Biochemist: The target is a lysozyme inhibitor from Bosea: MSVRRLSFAIAGALALMLTAPASAQAPNGGGRYLHDMLKQPTYREAWTRMVGKLGPREAWLKADQLSGPGGPSTIVTVGGQTFERVDTCKRHDCGDNRFYALFSPDGSEALGVLIQPGNIRFFGQPSEAQQRALVGP

The starting minibinder is: QEISEEDVTDLMLILVSLYSENPPPSARRDALRAAKRKAQSSNPIVKAAAEQLLEAVRTGDNSKALRRLFRELERVRRRLRRRARRRGR

The predicted pose of the binder on its target:
């Protein structure tokens, strides 16, 4: 009885260690917000690679400094591939500082466009069709 | 006369492509061509927006005017979506 109960306790602890984070979920049909997507390590890493080194004017795009509002994501199809499109802006200055992004279905790749005064930039070298999806509905 | 969501998207893409610091290949050329087509639009709002984009090219970067145009296009798009939701209920 004691040996079997100890084995059960070890198995129970192992089961707790195998609890997967929510980031293992399959890509959904949209309707989620950028700040929640970036809680998943894969999405946060893709975002960080996409924006790269940022100057003072773009520093608000750092994943740990994003604090502006955005809408729920939508699913778009570009060249036969689906993407999750999401937007954000600079807190307190959303009229002049907007960012639109596309994530691949697994969150491993991100593309974007920054629109701010005197600084309009594409990130990740989007194709023409991807550029249209970035600024589109 | 009401501008379509497609026209708004086209004009926004033209704006971004003409004035991006790092445009993808051909993006600026294609945007200039598209702006010239939109300047021939029978919709006076589309025509006026396209002419404003082309004028900014001719006079050099006017970041205040382009920022105002971008904000207006987004505002128009939000209005069109609100109207579409009410009709589609």
């Amino acid at each position: 009885m004691s040996v079997r109960r100890l084995s059960f306790a070890i198995a129970g602890a192992l089961a707790l260690m195998l609890t997967a984070p929510a980031s293992a979920q399959a890509p959904n049909g949209g309707g989620r917000y950028l700040h929640d997507m970036l809680k998943q390590p894969t999405y946060r890493e893709a975002w960080t690679r996409m924006v790269g080194k940022l100057g003072p004017r773009e520093a608000w795009l750092k994943a740990d400094q994003l604090s502006g509002p955005g809408g729920p994501s939508t699913i778009v199809t570009v060249g036969g591939q689906t993407f999750e499109r999401v937007d954000t802006c600079k807190r307190h200055d959303c009229g002049d500082n907007r960012f639109y992004a596309l994530f691949s279905p697994d969150g491993s790749e991100a593309l974007g466009v920054l629109i701010q005064p005197g600084n309009i930039r594409f990130f990740g070298q989007p194709s023409e069709a991807q550029q249209r999806a970035l600024v589109g509905p | 006369q009401e501008i379509s969501e497609e026209d708004v998207t086209d004009l926004m893409l033209i704006l971004v492509s003409l004035y991006s610091e790092n445009p993808p290949p051909s993006a600026r050329r294609d945007a200039l061509r598209a702006a010239k087509r939109k300047a021939q639009s029978s919709n006076p709002i589309v025509k006026a927006a396209a002419e404003q984009l082309l004028e900014a090219v001719r006079t050099g970067d006017n970041s205040k005017a382009l920022r105002r145009l971008f904000r207006e296009l987004e505002r128009v798009r939000r209005r069109l979506r609100r109207r579409a939701r009410r009709r589609g209920r």

Structural biologist: The structures and binding effects here are all predictions, so experiments might show something different.

Biochemist: In the binder, Asp10 forms a salt bridge with target Arg132, and Val16 sits against target Ile115, Ile120 and Phe122. Arg77 hydrogen-bonds to the target backbone at Val135 and Gly136. What's the verdict on Asp10Ile + Val16Met + Arg77Asp?

Structural biologist: Unfavourable, with far weaker predicted binding. No reliable bound structure emerges, so contacts can't tell us which substitution is responsible.

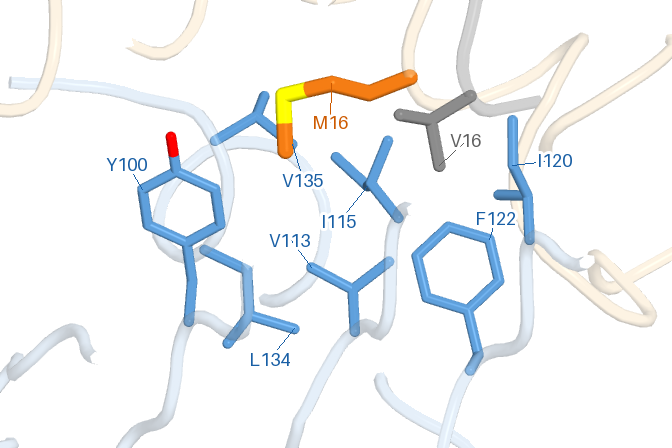
Val16Met, overlaid on the earlier pose near target Ile115, Ile120 and Phe122, with the old side chain gray, the new orange and target residues blue. The close-ups each come from a single predicted structure, whose polar contacts are dashed; some don't hold up in repeat predictions, and the text doesn't count them.

Biochemist: Binder Tyr19 grazes target Ile120, Asn22 contacts target Arg121 and the Phe122 backbone, and Pro24 meets target Phe122 and Gln131. Is binding better after Tyr19Met + Asn22Leu + Pro24Val, or not?

Structural biologist: It's predicted to be much worse, with no dependable pose. Losing asparagine's hydrogen bond and proline's rigidity might unsettle this binder loop.

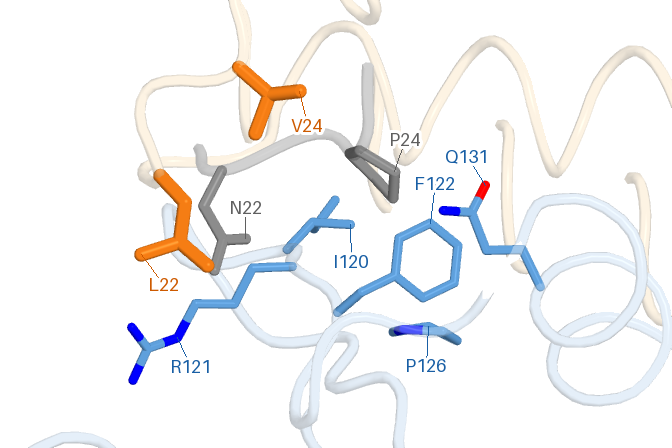
Asn22Leu + Pro24Val near target Arg121, Phe122 and Gln131.

Biochemist: Binder Ser20 touches target Ile120 and Phe122, hydrogen-bonding to the former's backbone. Does the Ser20Ala candidate hold on as well?

Structural biologist: Yes, about as well in the model. Alanine keeps both nonpolar contacts, although the hydrogen bonds from binder positions 20 and 22 disappear. The starting design remains the current lead.

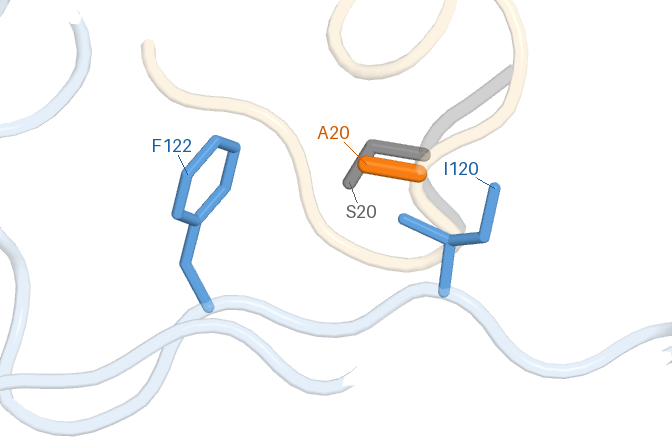
Ser20Ala beside target Ile120 and Phe122, with the old binder overlaid on the new pose.

Biochemist: Binder Asn22 and Pro24 both touch target Phe122, while Ser63 skims target Gly118. Is Asn22Trp + Pro24Asn + Ser63Asp a gain, a loss or neutral?

Structural biologist: A predicted loss. The binder shifts and its Asp63 hydrogen-bonds to the target's Gly118 backbone, but neither new loop residue keeps a steady contact, which may outweigh that bond.

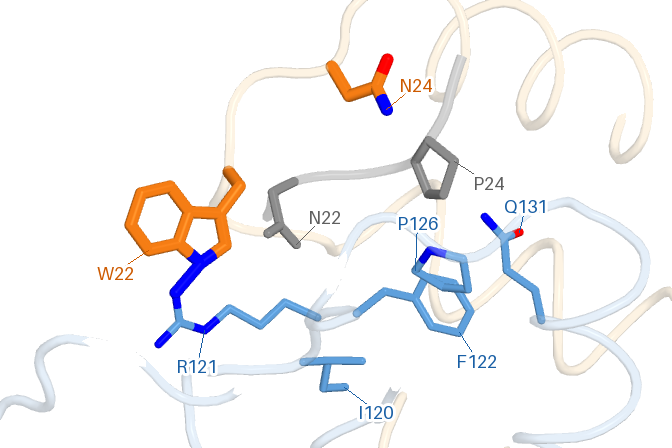
Asn22Trp + Pro24Asn near target Arg121, Phe122 and Gln131.

Biochemist: Ser17, in the binder's first helix, hardly reaches target Gln131. How would binding shift with Ser17Gln?

Structural biologist: It's predicted to strengthen greatly. Glutamine hydrogen-bonds to target Gln131, probably because its longer side chain spans a gap that serine can't. This becomes the current lead.

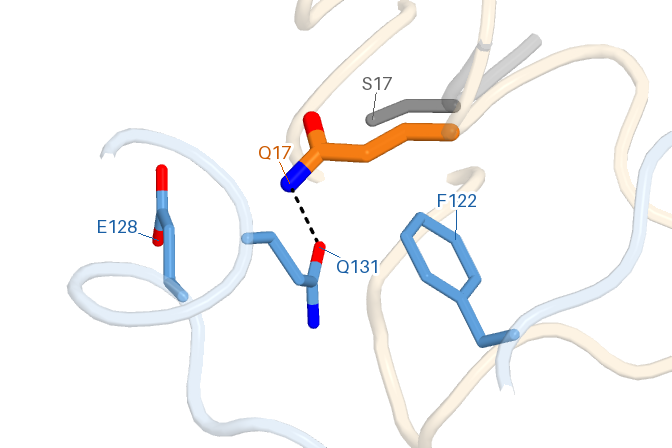
Ser17Gln near target Phe122, Glu128 and Gln131.

Biochemist: Binder Glu5 grazes target Pro137, Glu21 pairs with target Arg57 and the Ile120 backbone, and Phe70 rests on target Tyr100 and Ile115. Characterise the effect of Glu5Phe + Glu21Ser + Phe70Met.

Structural biologist: Neutral: modelled binding is essentially unaltered. Phe5 meets target Pro137, Met70 retains target Ile115, and Ser21 loses the salt bridge but keeps the backbone bond, which needs no particular side chain. The current lead stays.

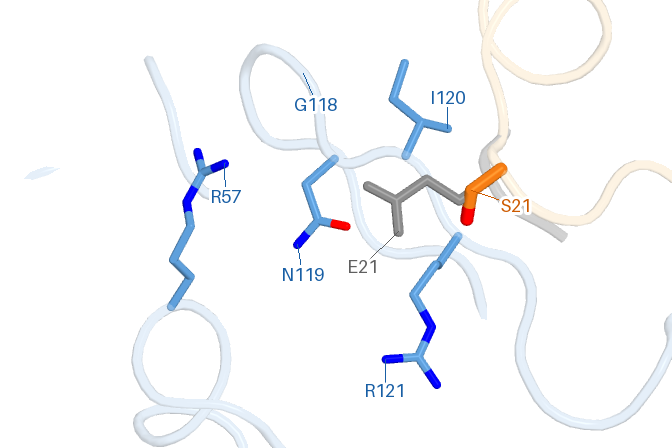
Glu21Ser near target Arg57, Ile120 and Arg121.

Biochemist: Binder Ser20 lies against target Ile120 and Phe122, while Leu66 and Leu73, in the binder's fourth helix, have no stable target partners. What's the verdict on Ser20Ala + Leu66Ile + Leu73Met?

Structural biologist: Favourable: predicted binding improves, and all three carry forward. In a shifted pose, Ala20 keeps target Phe122, Ile66 meets target Asp96 and Ile115 through Pro117, and Met73 reaches target Gly136 and Pro137. The fourth helix may sit more snugly, though this candidate can't apportion the credit.

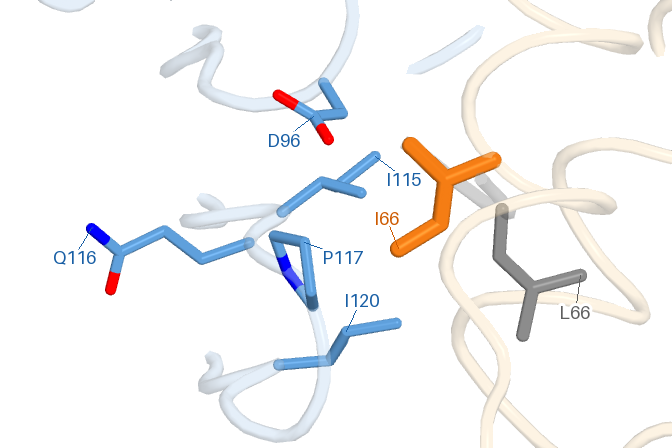
Leu66Ile near target Asp96, Ile115 and Pro117, with the old binder overlaid on the new pose.

Biochemist: Binder Met12 contacts target Tyr100 and Val135. Binder Leu80 rests on target Pro137, which Val76 only brushes. Is binding better after Met12Val + Val76Ile + Leu80Phe, or not?

Structural biologist: No, it's computed to be worse. Ile76 gains target Pro137, but Phe80 lets it go and Val12 loses target Tyr100. Poorer packing is a plausible cause.

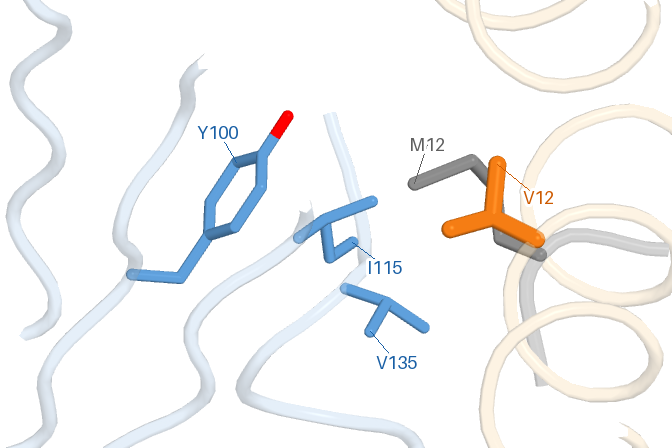
Met12Val near target Tyr100, Ile115 and Val135.

Biochemist: Binder Asp10 pairs with target Arg132, Met12 touches target Tyr100 and Val135, and Leu13 lies along target Gln131 and Arg132. Does Asp10Thr + Met12Val + Leu13Gly hold on as well?

Structural biologist: Yes, about as well by prediction, so the current lead stays. All three positions lose contacts, while binder Glu74 gains a salt bridge to target Arg98, perhaps compensating. Met12Val appears tolerable in this combination.

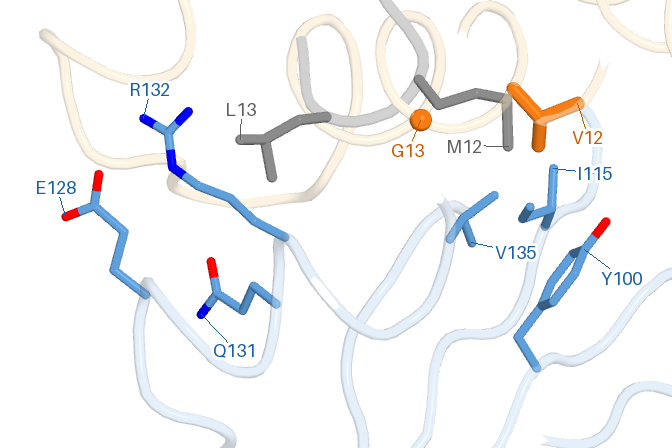
Met12Val + Leu13Gly near target Tyr100, Gln131, Arg132 and Val135.

Biochemist: Binder Glu6 skims target Arg132, Asp10 pairs with it, and Phe70 covers target Gly95, Asp96, Arg98 and Ile115. Label Glu6Lys + Asp10Ile + Phe70Gly as gain, loss or neutral.

Structural biologist: Neutral in the model, and not carried forward. Lys6 and Ile10 make no lasting contact, and Gly70 scarcely reaches target Arg98. Binder Glu74 again pairs with that arginine, but the contacts don't fully explain why removing the ring costs so little.

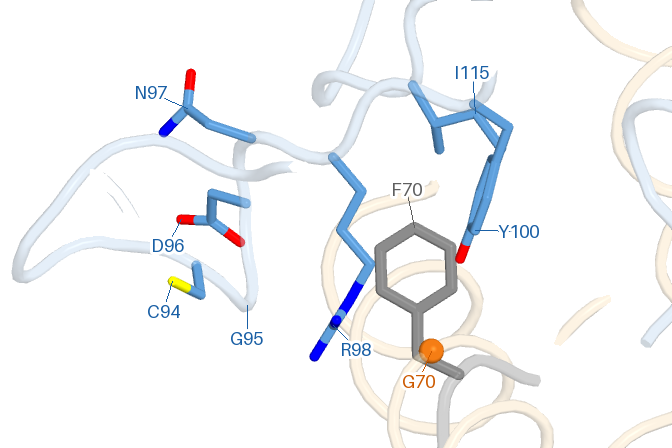
Phe70Gly near target Gly95, Asp96, Arg98 and Ile115.

Biochemist: Binder Thr9 touches target Arg132 and Gly136, Ala20 target Phe122, and Met73 target Gly136 and Pro137. How would binding shift with Thr9Phe + Ala20Lys + Met73Gln?

Structural biologist: It's expected to change little, leaving the current lead in place. Phe9 adds target Val135 and Pro137, Lys20 keeps its partner, and Gln73 hydrogen-bonds to target Tyr100. Losing binder Asp10's salt bridge and other contacts may offset those additions.

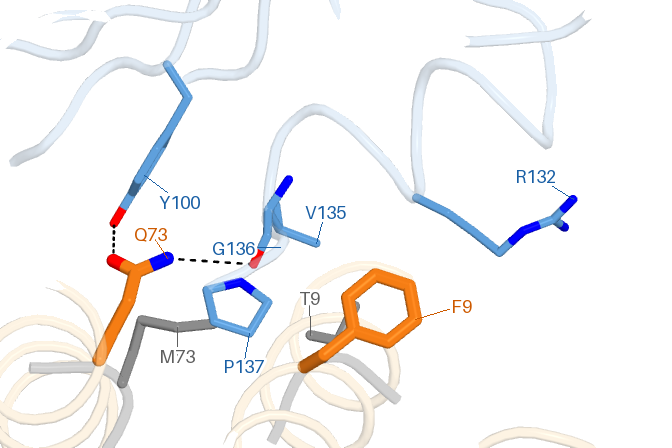
Thr9Phe + Met73Gln near target Tyr100, Arg132 and Pro137.

Biochemist: Binder Met73 leans on the target's terminal Gly136 and Pro137. Characterise the effect of Met73Leu alone.

Structural biologist: Unfavourable: predicted binding suffers. Leucine finds no steady partner and the pose shifts. This isolates a contribution from methionine, and since glutamine is tolerated in combination, the reach of an unbranched chain may be what matters.

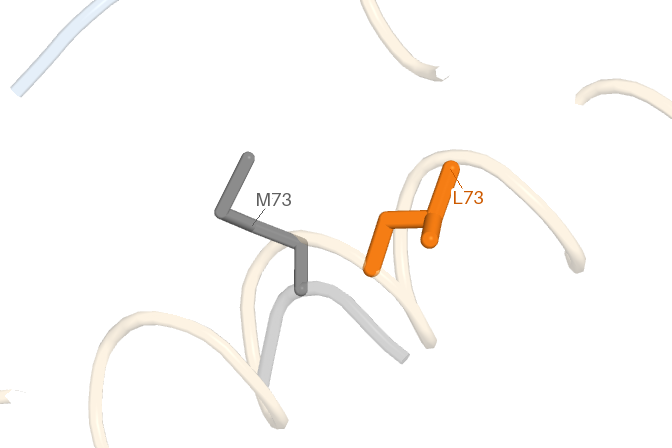
Met73Leu, with the old binder overlaid on the new pose and no target residue close enough to draw.

Biochemist: Binder Leu13 contacts target Gln131 and Arg132, Gln17 hydrogen-bonds to target Gln131, and Tyr19 grazes target Ile120. What's the verdict on Leu13Val + Gln17Ile + Tyr19Lys?

Structural biologist: Unfavourable, with much weaker computed binding and no trustworthy pose. Isoleucine can't make glutamine's hydrogen bond, so it's a likely suspect, though the other substitutions may contribute.

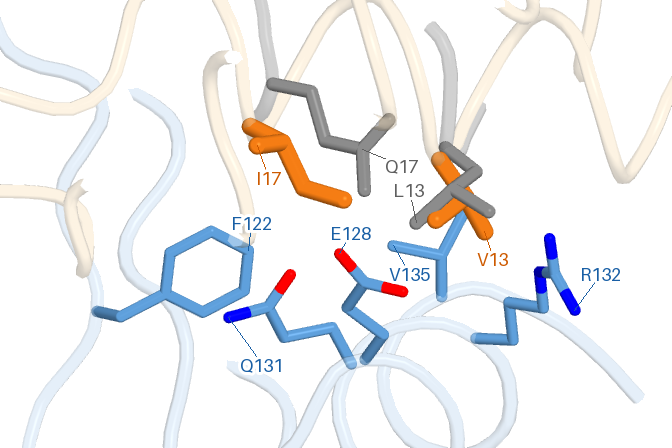
Leu13Val + Gln17Ile near target Phe122, Gln131 and Arg132.

Biochemist: Binder Gln52 has no steady target contact, Ile66 meets target Asp96 and Ile115 through Pro117, and Met73 touches target Gly136 and Pro137. Is binding better after Gln52Glu + Ile66Thr + Met73Lys, or not?

Structural biologist: Not better; it's predicted to be about unchanged, so the current lead stays. Glu52 remains unengaged and Thr66 loses most packing. Lys73, also long and unbranched, may compensate by touching target Tyr100 and Pro137 and hydrogen-bonding to the target backbone at Val135 and Gly136.

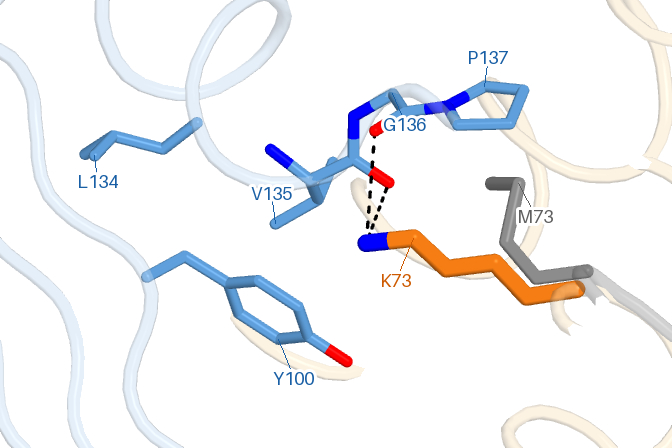
Met73Lys near target Tyr100, Val135, Gly136 and Pro137.

Biochemist: Binder Leu13 lies against target Gln131 and Arg132, Ile66 sits beside target Pro117, and Arg67 forms a salt bridge with target Asp96. Does Leu13Tyr + Ile66Ser + Arg67Tyr hold on as well?

Structural biologist: No, it holds on far less well in the model. The tyrosines hydrogen-bond to the target backbone at Glu128 and Gly95, but Ser66 disengages, the salt bridge goes and the pose shifts. Accommodating two bulky rings may spoil the wider fit.

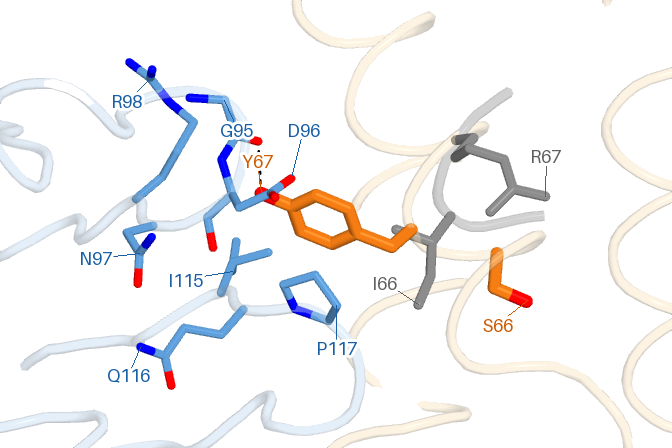
Arg67Tyr + Ile66Ser near target Gly95, Asp96 and Pro117, with the old binder overlaid on the new pose.

Biochemist: Binder Pro23 and Asp30 lack steady target partners. Binder Arg77 pairs with target Asp87 and contacts target Gly136 and Pro137, but lies near target Arg85 and Arg98. Is Pro23Ser + Asp30Arg + Arg77Lys a gain, a loss or neutral?

Structural biologist: A predicted gain, making this the current lead. Arg30 forms a salt bridge with target Glu128, while Lys77 keeps target Asp87 and no longer sits near target Arg98. Ser23 only brushes target Phe122, but binder Asn22 regains its hydrogen bond there. Better charge matching may help, though no substitution is isolated.

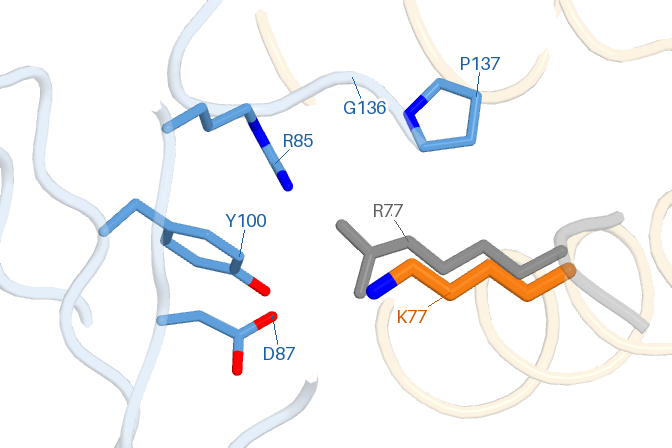
Arg77Lys near target Arg85, Asp87 and Pro137.

Biochemist: Which candidate ranks best overall?

Structural biologist: The one carrying Ser17Gln + Ser20Ala + Pro23Ser + Asp30Arg + Leu66Ile + Leu73Met + Arg77Lys. Its interface is confidently modelled, and its predicted binding is far better than the starting design's.

Its sequence is: QEISEEDVTDLMLILVQLYAENSPPSARRRALRAAKRKAQSSNPIVKAAAEQLLEAVRTGDNSKAIRRLFREMERVKRRLRRRARRRGR

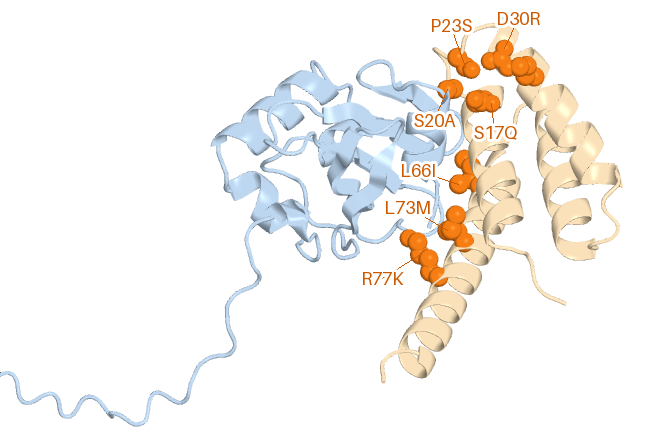
The whole final complex, with the target pale blue, the binder pale orange and side chains that differ from the start as orange spheres.

Biochemist: What does this target want from a binder?

Structural biologist: The predictions most clearly favour glutamine at binder position 17, to hydrogen-bond with target Gln131, and a long, unbranched side chain at 73, such as methionine. In the best model, binder Val16 and Ile66 supply nonpolar packing around target Ile115, while Glu21 and Asn22 bond to the target backbone at Ile120 and Phe122. Positive charges at binder positions 30, 67 and 77 complement target Glu128, Asp96 and Asp87, though their separate contributions are uncertain.

Binder positions 10, 20 and 70 appear forgiving despite their contacts. The predictions argue against leucine at 73 and, less certainly because the substitutions come in groups, against a nonpolar residue at 17, replacing Asn22 and Pro24 together, methionine at 16 with aspartate at 77, and tyrosines at 13 and 67 with serine at 66.